# Reading the interface of a minibinder against D7R1

The target is the short form salivary protein D7R1 from Anopheles gambiae: NTVKKCEKKMPASLKSQLCEIRKYKLLDTPDMDKHMDCVMKALDFVRPDGTGDYHKLIKPLNAIEKDRKHDFNLEKCGGQTQHLPVGKRANAYYKCLVESTSGDAFKKVFDTVELVKAKKLPALSQYSSVVDKLMKKIDDKICN

The starting design is a 76-residue minibinder: QYVFDDLSSEEFQQVYVDDAIDRAIAAARASGGPVGGGPEFQEDLRRRLIAALRAFIEDEDSPDIRAEAREQIRQL

A model of the two together, with the target as the first chain:
Amino acid sequence: NTVKKCEKKMPASLKSQLCEIRKYKLLDTPDMDKHMDCVMKALDFVRPDGTGDYHKLIKPLNAIEKDRKHDFNLEKCGGQTQHLPVGKRANAYYKCLVESTSGDAFKKVFDTVELVKAKKLPALSQYSSVVDKLMKKIDDKICN
Amino acid sequence: QYVFDDLSSEEFQQVYVDDAIDRAIAAARASGGPVGGGPEFQEDLRRRLIAALRAFIEDEDSPDIRAEAREQIRQL
């Protein structure tokens, strides 16, 4: 249950954009809805019904930036997306967070948890500059 | 399972060593030591990098990462 497993299931049209998607390109298509449902569940950022899981994100976000806006952004993005059809919620939540003032911190949490779930970092690892370097090396192999 | 799928063990180990080097360079630039890239700067940087890598080795649990860091010291 990793992001890599979700990426192997991407349809060809979406897979051609994999490198841009890994760099947080936002897409509002049914294929992207399915992909982000898989990814956000693999990272435990959403519940099985696609609703955002505030408690999985608030502490990691605050560890990167001690800004009350994370609390507001998580509540706003959860509230805006919970009324969507189940299959659309995770992608909408992802997009809302990336576009929010928490977006930079969220990307760092996202990358860290992706590496932890892939067993490239110890469990309970927090973001550090090593995360950026690991992701760059991994993305260089995937994209080049 | 370890990090083999996307990275070799050496690539993985080098990431941690590169990060220690980058932090040492940042600390050297912040300290107000020699500037300008001349011989005095290069020697001061080399000494700081060796010291940083030795401290990194003392705290590092992985024998393979320690070995990579020692090799980096030899190349300095």

The site combines the target's N-terminal region (V3, K4, E7, L18, R22), a helical stretch around E114 to A118, the loop from K119 to A123, and a helix carrying S129 through I142. Lysines sit among hydrophobic residues across this surface.

Every structure and outcome here is computed rather than measured. Mutations are always in the binder, and each design is made from and compared with the incumbent, meaning the best design so far.

## The N-terminal loop and helix 1

Let's talk about D to Y at position 6 with L to V at position 7, both in the N-terminal loop. The starting design has no dependable placement on the target, so none of its residues has contacts to describe. The pair leaves predicted binding just as poor. An aromatic ring beside a shorter hydrophobic side chain does not settle the complex, and the start stays.

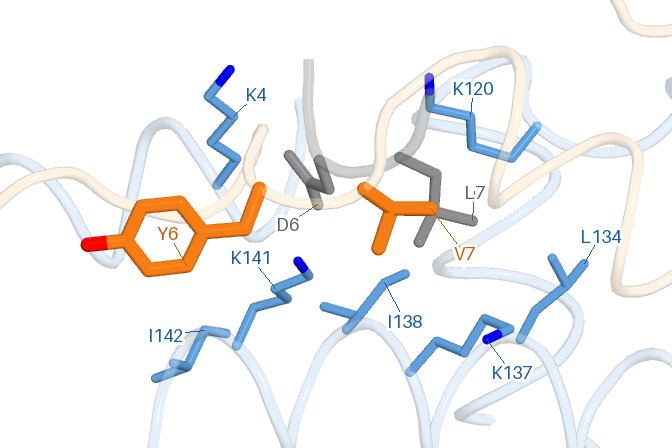
D to Y at position 6 and L to V at position 7, with old side chains gray, new ones orange, and target residues including K137, I138 and K141 blue. The close-ups each come from a single predicted structure, whose polar contacts are dashed; the text goes by what most predictions agree on, which may be fewer bonds.

Y to L at position 16 removes a ring and a hydroxyl from helix 1. Judged against the incumbent, the modelled hold is neither firmer nor looser. The placement is still uncertain, and Y16 remains.

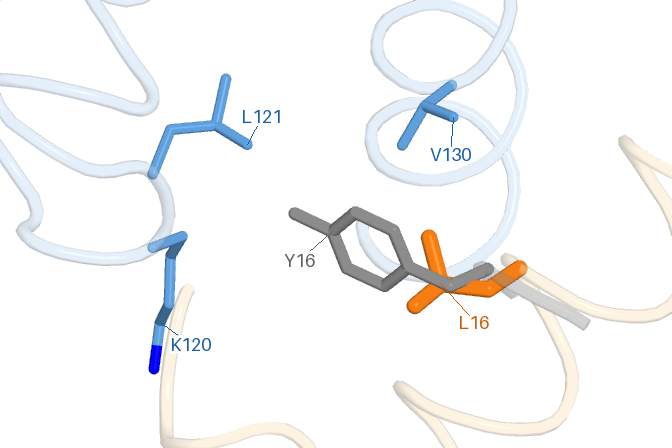
Y to L at position 16, with target K120, L121 and V130.

E to D at position 11 shortens an acidic side chain on helix 1. In the computed complex, this design binds as poorly as the incumbent. The same charge on a shorter tether yields no clear binding mode, so it is dropped.

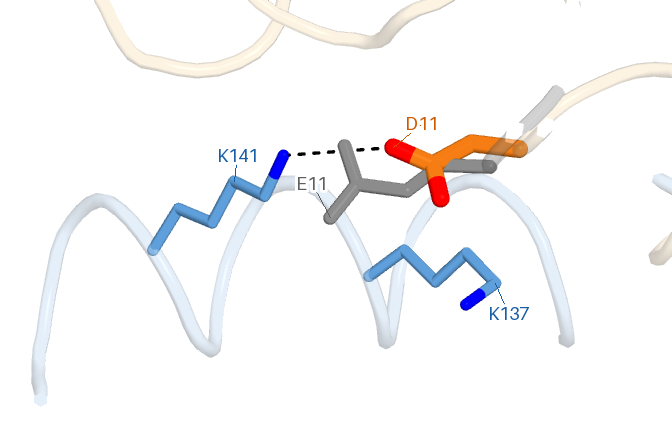
E to D at position 11, with target K137 and K141.

L to F at position 7 makes a hydrophobic loop residue larger and aromatic. Against the incumbent, it likely ties on predicted binding. Where the binder sits is unresolved, and L7 stays.

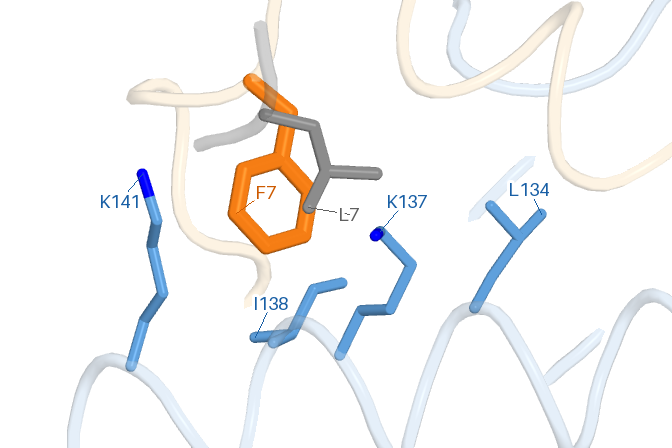
L to F at position 7, with target L134, K137, I138 and K141.

E to D at position 11 returns alongside A to S at position 67, which adds a hydroxyl on helix 3. In summary, expected binding moves in neither direction. There are still no trustworthy contacts, and neither mutation is kept.

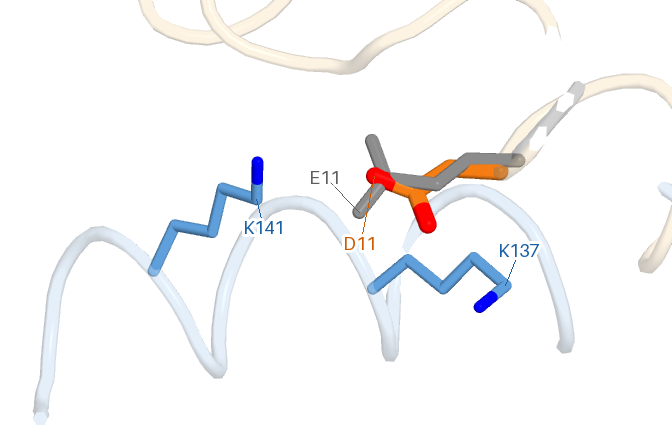
E to D at position 11 in the paired design, with target K137 and K141.

Consider V to D at position 15, which trades a hydrophobic side chain on helix 1 for a charge. It doesn't change the poor predicted binding, and the start remains the incumbent. A tie between designs that both lack a reliable placement says little about what a position prefers.

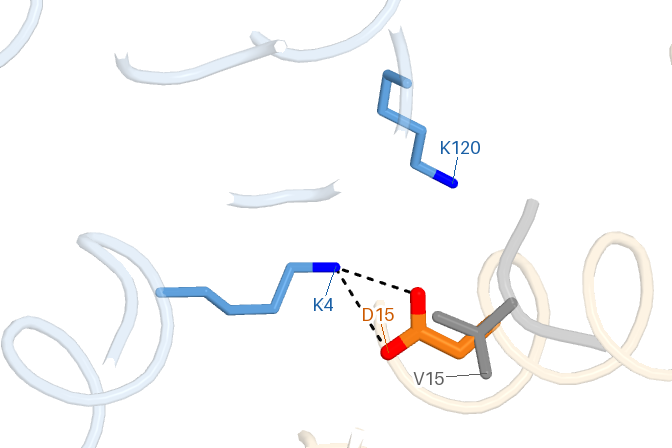
V to D at position 15, with the old binder overlaid on the new pose and target K4 and K120 drawn.

## Helices 1 and 2

Next come R to M at position 23, on helix 1, and D to I at position 59, on helix 2. Both replace a charged residue, with no assignable contacts, by a hydrophobic one. Judged against the incumbent, the predicted hold is far firmer, and this design takes over.

The binder now has a defined position: M23 rests against target S129, while I59 nestles into the target loop at K119, K120, L121 and P122. Isoleucine plausibly suits the leucine, proline and lysine stems there, where an aspartate would be costly to strip of water. Removing R23 might also ease repulsion from a lysine-rich surface. The mutations arrive together, so neither gets sole credit.

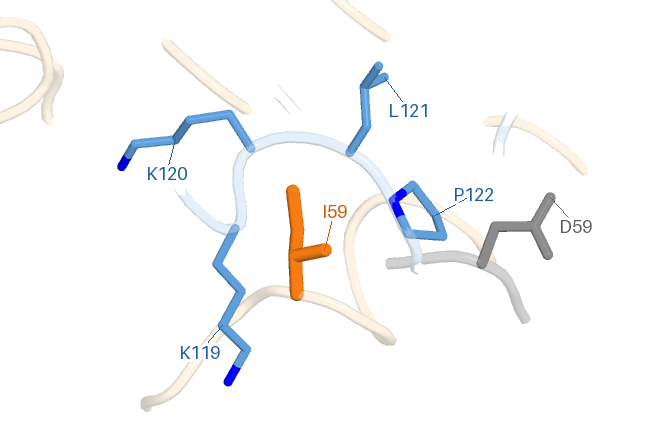
D to I at position 59, with the old binder overlaid on the new pose and target K119, K120, L121 and P122 drawn.

## The loop beside target K141

D to A at position 6 trims a residue that lies against target K141 and hydrogen bonds to it through the backbone. In the modelled complex, this design binds more favorably and becomes the incumbent.

A6 keeps the backbone bond but gives up the packing. Meanwhile, binder V3 gains a backbone hydrogen bond and packing with target E7. The small side chain may let the loop settle more comfortably. Note that D6 makes no salt bridge in the previous model, despite sitting beside a lysine.

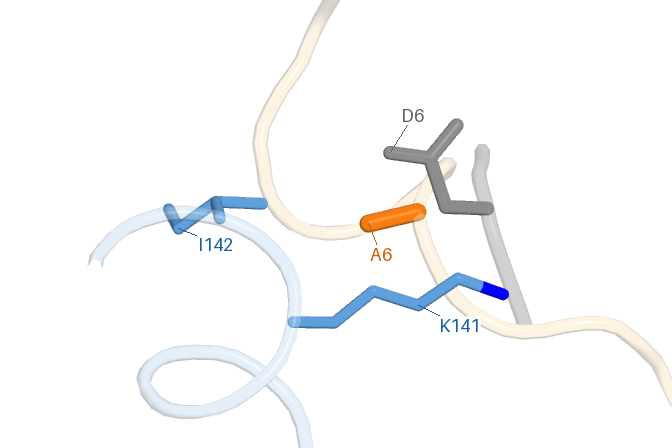
D to A at position 6, with target K141 and I142.

A to V at position 6 adds branching to a residue whose contact is that backbone bond to target K141. Against the incumbent, it is predicted to lose by a wide margin. The binder can no longer be placed reliably, so A6 stays. Valine branches close to the backbone and may interfere with the shape this loop needs.

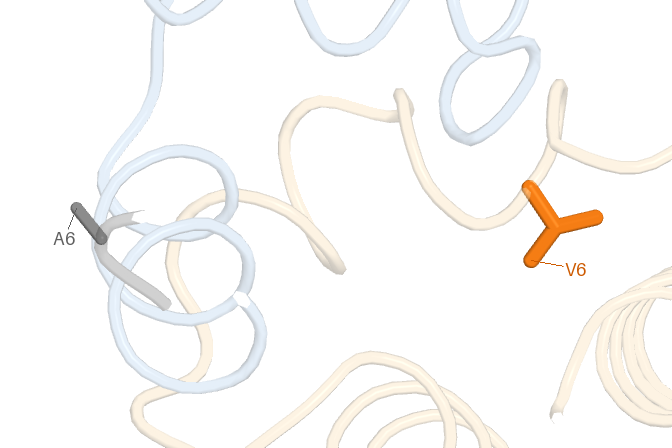
A to V at position 6, with the old binder overlaid on the new pose and no target residue near enough to draw.

## The helical face and the adjoining loop

This design pairs D to E at position 19 with E to V at position 58. On helix 1, D19 lies against target S129, V130 and K133, hydrogen bonding to S129 and the V130 backbone and forming a salt bridge with K133. On helix 2, E58 touches target P122. The direction for predicted binding is downward, and neither mutation is kept.

E19 retains those contacts except the bond to the target backbone, and V58 still meets target P122. Elsewhere, binder L7, D22 and I59 lose packing against target K141, K133 and K120, respectively. The longer acid might nudge the binder outward, or valine might suit helix 2 less well. This design cannot separate the two.

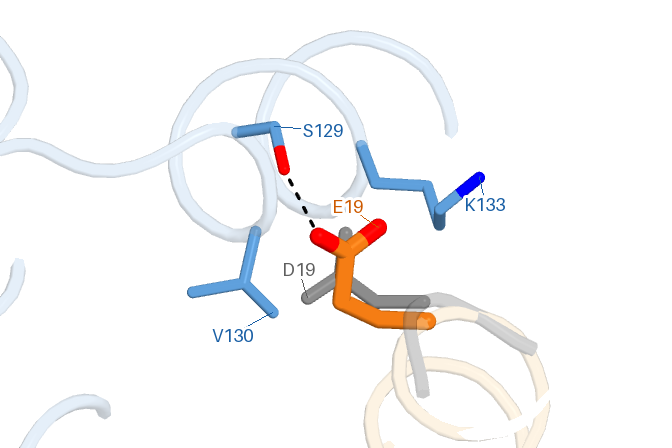
D to E at position 19, with target S129, V130 and K133.

Now take M to Q at position 23, where methionine only grazes target S129. It hurts predicted binding, so M23 stays.

Q23 hydrogen bonds to target S129. Binder Y2 gains a hydrogen bond to target E114 and contact with target A118, while binder V3 meets target I138 but loses its bond and packing with target E7. The new bond at position 23 may barely repay the cost of dehydrating an amide, and the distant loop shift could also matter.

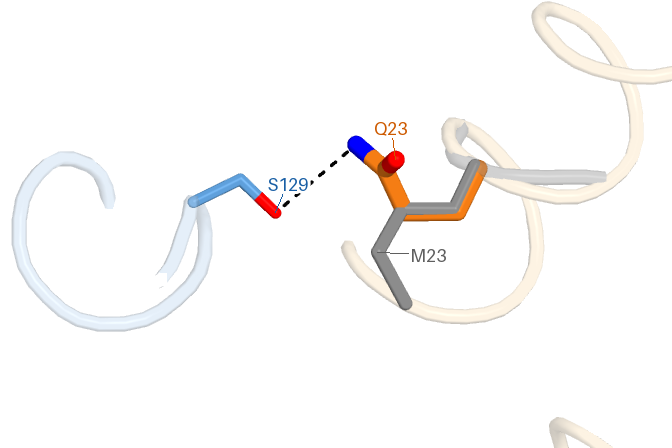
M to Q at position 23, with target S129.

Y to H at position 16 changes a residue that hydrogen bonds to the backbone of target K120 and leans on target V130. In the computed complex, the design binds far less favorably than the incumbent and is dropped. No dependable placement survives. Histidine is shorter and more polar, so it probably cannot span the target's loop and helix as tyrosine does.

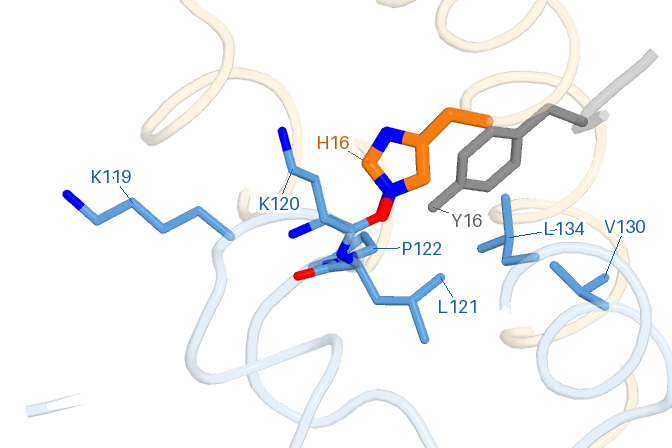
Y to H at position 16, with target K119 through P122, V130 and L134.

In the loop, Y to R at position 2 comes with A to L at position 6. Y2 lies against target K4 and E7, and A6 has its backbone bond to target K141. Against the incumbent, the pair is expected to lose heavily on binding, and it is discarded.

The placement becomes uncertain again. Arginine could be repelled by target K4, and leucine could disturb the loop as valine seems to, but neither effect is isolated.

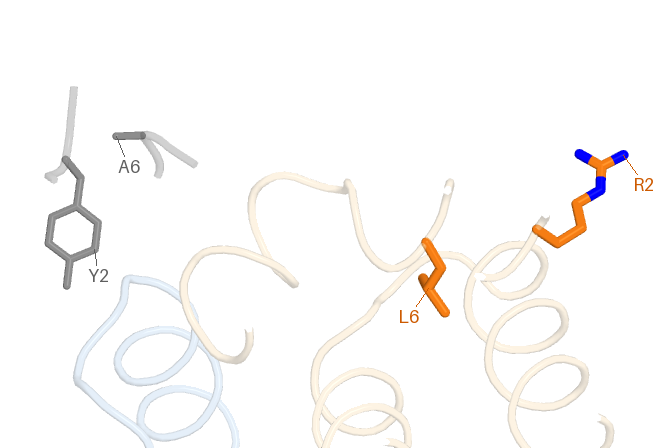
Y to R at position 2 and A to L at position 6, with the old binder overlaid on the new pose and no target residue near enough to draw.

F to L at position 12 shrinks a helix 1 residue that presses against target K120 and L134. In short, predicted binding goes up, and this is the new incumbent.

L12 only brushes those residues, but binder F4 gains a backbone hydrogen bond to target K120, and binder E11 now lies against target K141. A reasonable inference is that the ring crowds the interface and leucine lets its neighbors approach more closely.

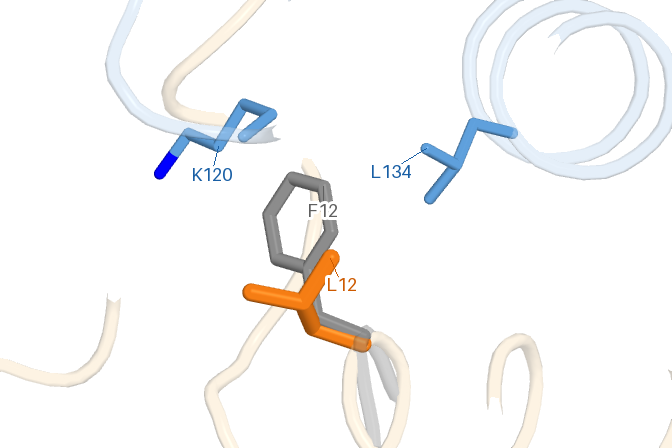
F to L at position 12, with target K120 and L134.

## The N-terminus and the flanking contacts

Let's look at Y to E at position 2 with F to Y at position 4. Y2 touches target V3, K4 and E7. F4 sits among target E114, L115, A118, K120, M135 and I138, with its backbone bond to K120. The pair hurts predicted binding and is not carried forward.

E2 forms salt bridges with target K4 and K8. Y4 hydrogen bonds to target R22 and E114 and reaches target N1 and K4, but leaves target L115 and M135. Binder V3 also loses target E7 and R22. The hydroxyl may draw the ring out of its hydrophobic seat, although either mutation could be responsible for the decline.

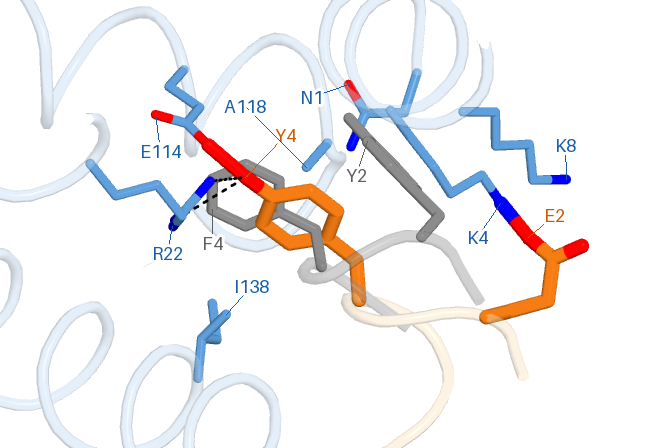
Y to E at position 2 and F to Y at position 4, with target residues including K4, K8, R22 and E114.

I to V at position 59 shortens the side chain resting on target K119 through P122. Judged against the incumbent, the modelled hold is about the same, and I59 stays.

V59 reaches the same loop residues, which suggests that either branched hydrophobic side chain serves. Elsewhere, A6 gains contact with target I142 and D19 bonds to the backbone of target V130, while F4 and Y16 lose packing with target K120 and L134, respectively.

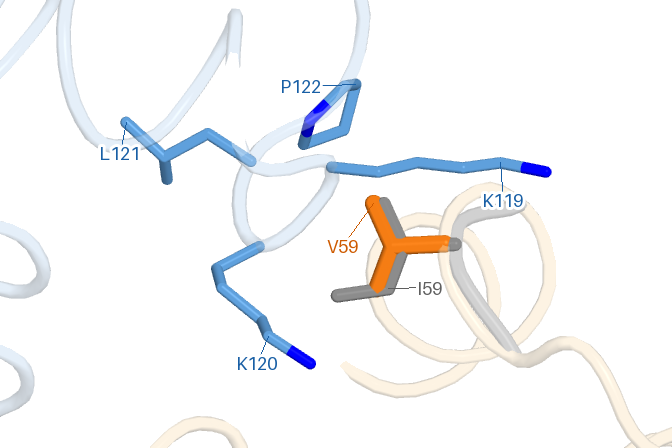
I to V at position 59, with target K119, K120, L121 and P122.

D to Q at position 22 neutralizes a helix 1 residue that touches target K133 and forms a salt bridge with it. In the predicted complex, the design binds about as favorably as the incumbent, which stays.

Q22 keeps the packing and hydrogen bonds to that lysine, and D19 again gains the bond to the backbone of target V130. The charge at position 22 may be dispensable because D19 also pairs with target K133.

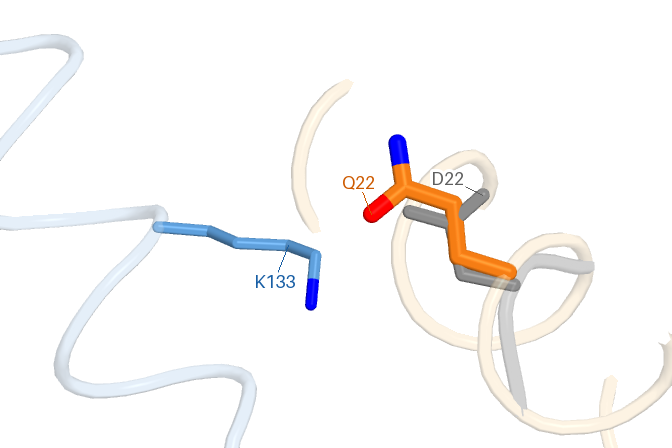
D to Q at position 22, with target K133.

Y to D at position 2 puts a short acid in place of the ring lying across target V3, K4 and E7. Against the incumbent, it likely loses on computed binding, so Y2 stays.

D2 touches target K4 and forms a salt bridge with it, but misses the ring's other partners. Binder V3 again loses target E7 and R22, while F4 gains target K4 and D19 gains the bond to the backbone of target V130. Both acids tried here accompany the same loss at the neighboring valine, suggesting that tyrosine's broad surface positions the loop better than a charge pair does.

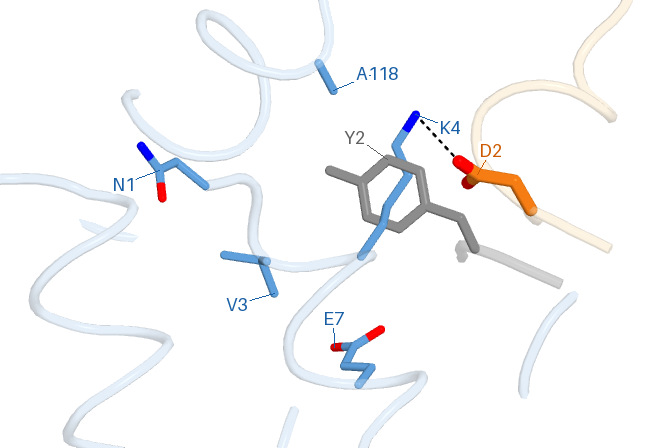
Y to D at position 2, with target N1, V3, K4, E7 and A118.

## The whole interface

The best design carries D to A at position 6, F to L at position 12, R to M at position 23 and D to I at position 59. It has a confidently modelled interface and is predicted to bind far better than the start.

Its sequence is: QYVFDALSSEELQQVYVDDAIDMAIAAARASGGPVGGGPEFQEDLRRRLIAALRAFIEIEDSPDIRAEAREQIRQL

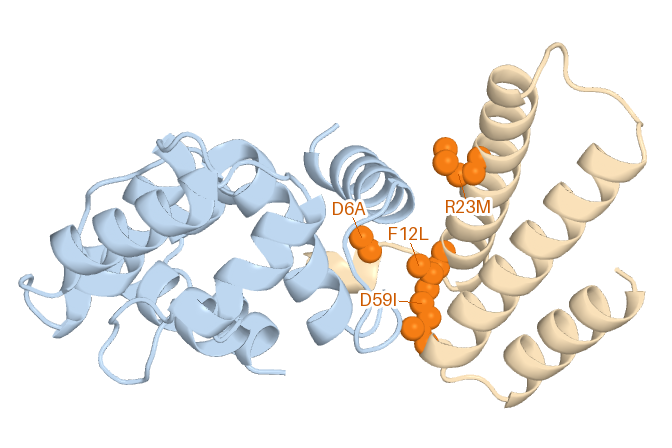
The final complex, with the target pale blue, the binder pale orange and side chains that differ from the start as orange spheres.

On the binder's helices, the predictions favor methionine at position 23 together with isoleucine or valine at position 59. They favor tyrosine at position 16 to link the target's loop and helix, and leucine over phenylalanine at position 12. D19 supplies polar contacts to target S129 and K133, while position 22 accepts aspartate or glutamine. L7 and V15 add packing, and D5, E11 and D61 pair with target lysines, though none of these is varied in a well-placed design.

In the N-terminal loop, the predictions favor tyrosine at position 2, alanine at position 6, and binder V3 held against target E7. Phenylalanine at position 4 appears to suit the patch around target L115, M135 and I138, though it is only changed as part of a pair. They argue against larger hydrophobic residues at position 6, histidine at position 16, glutamine at position 23, and giving up the ring at position 2 for a salt bridge, however inviting the target's lysines look.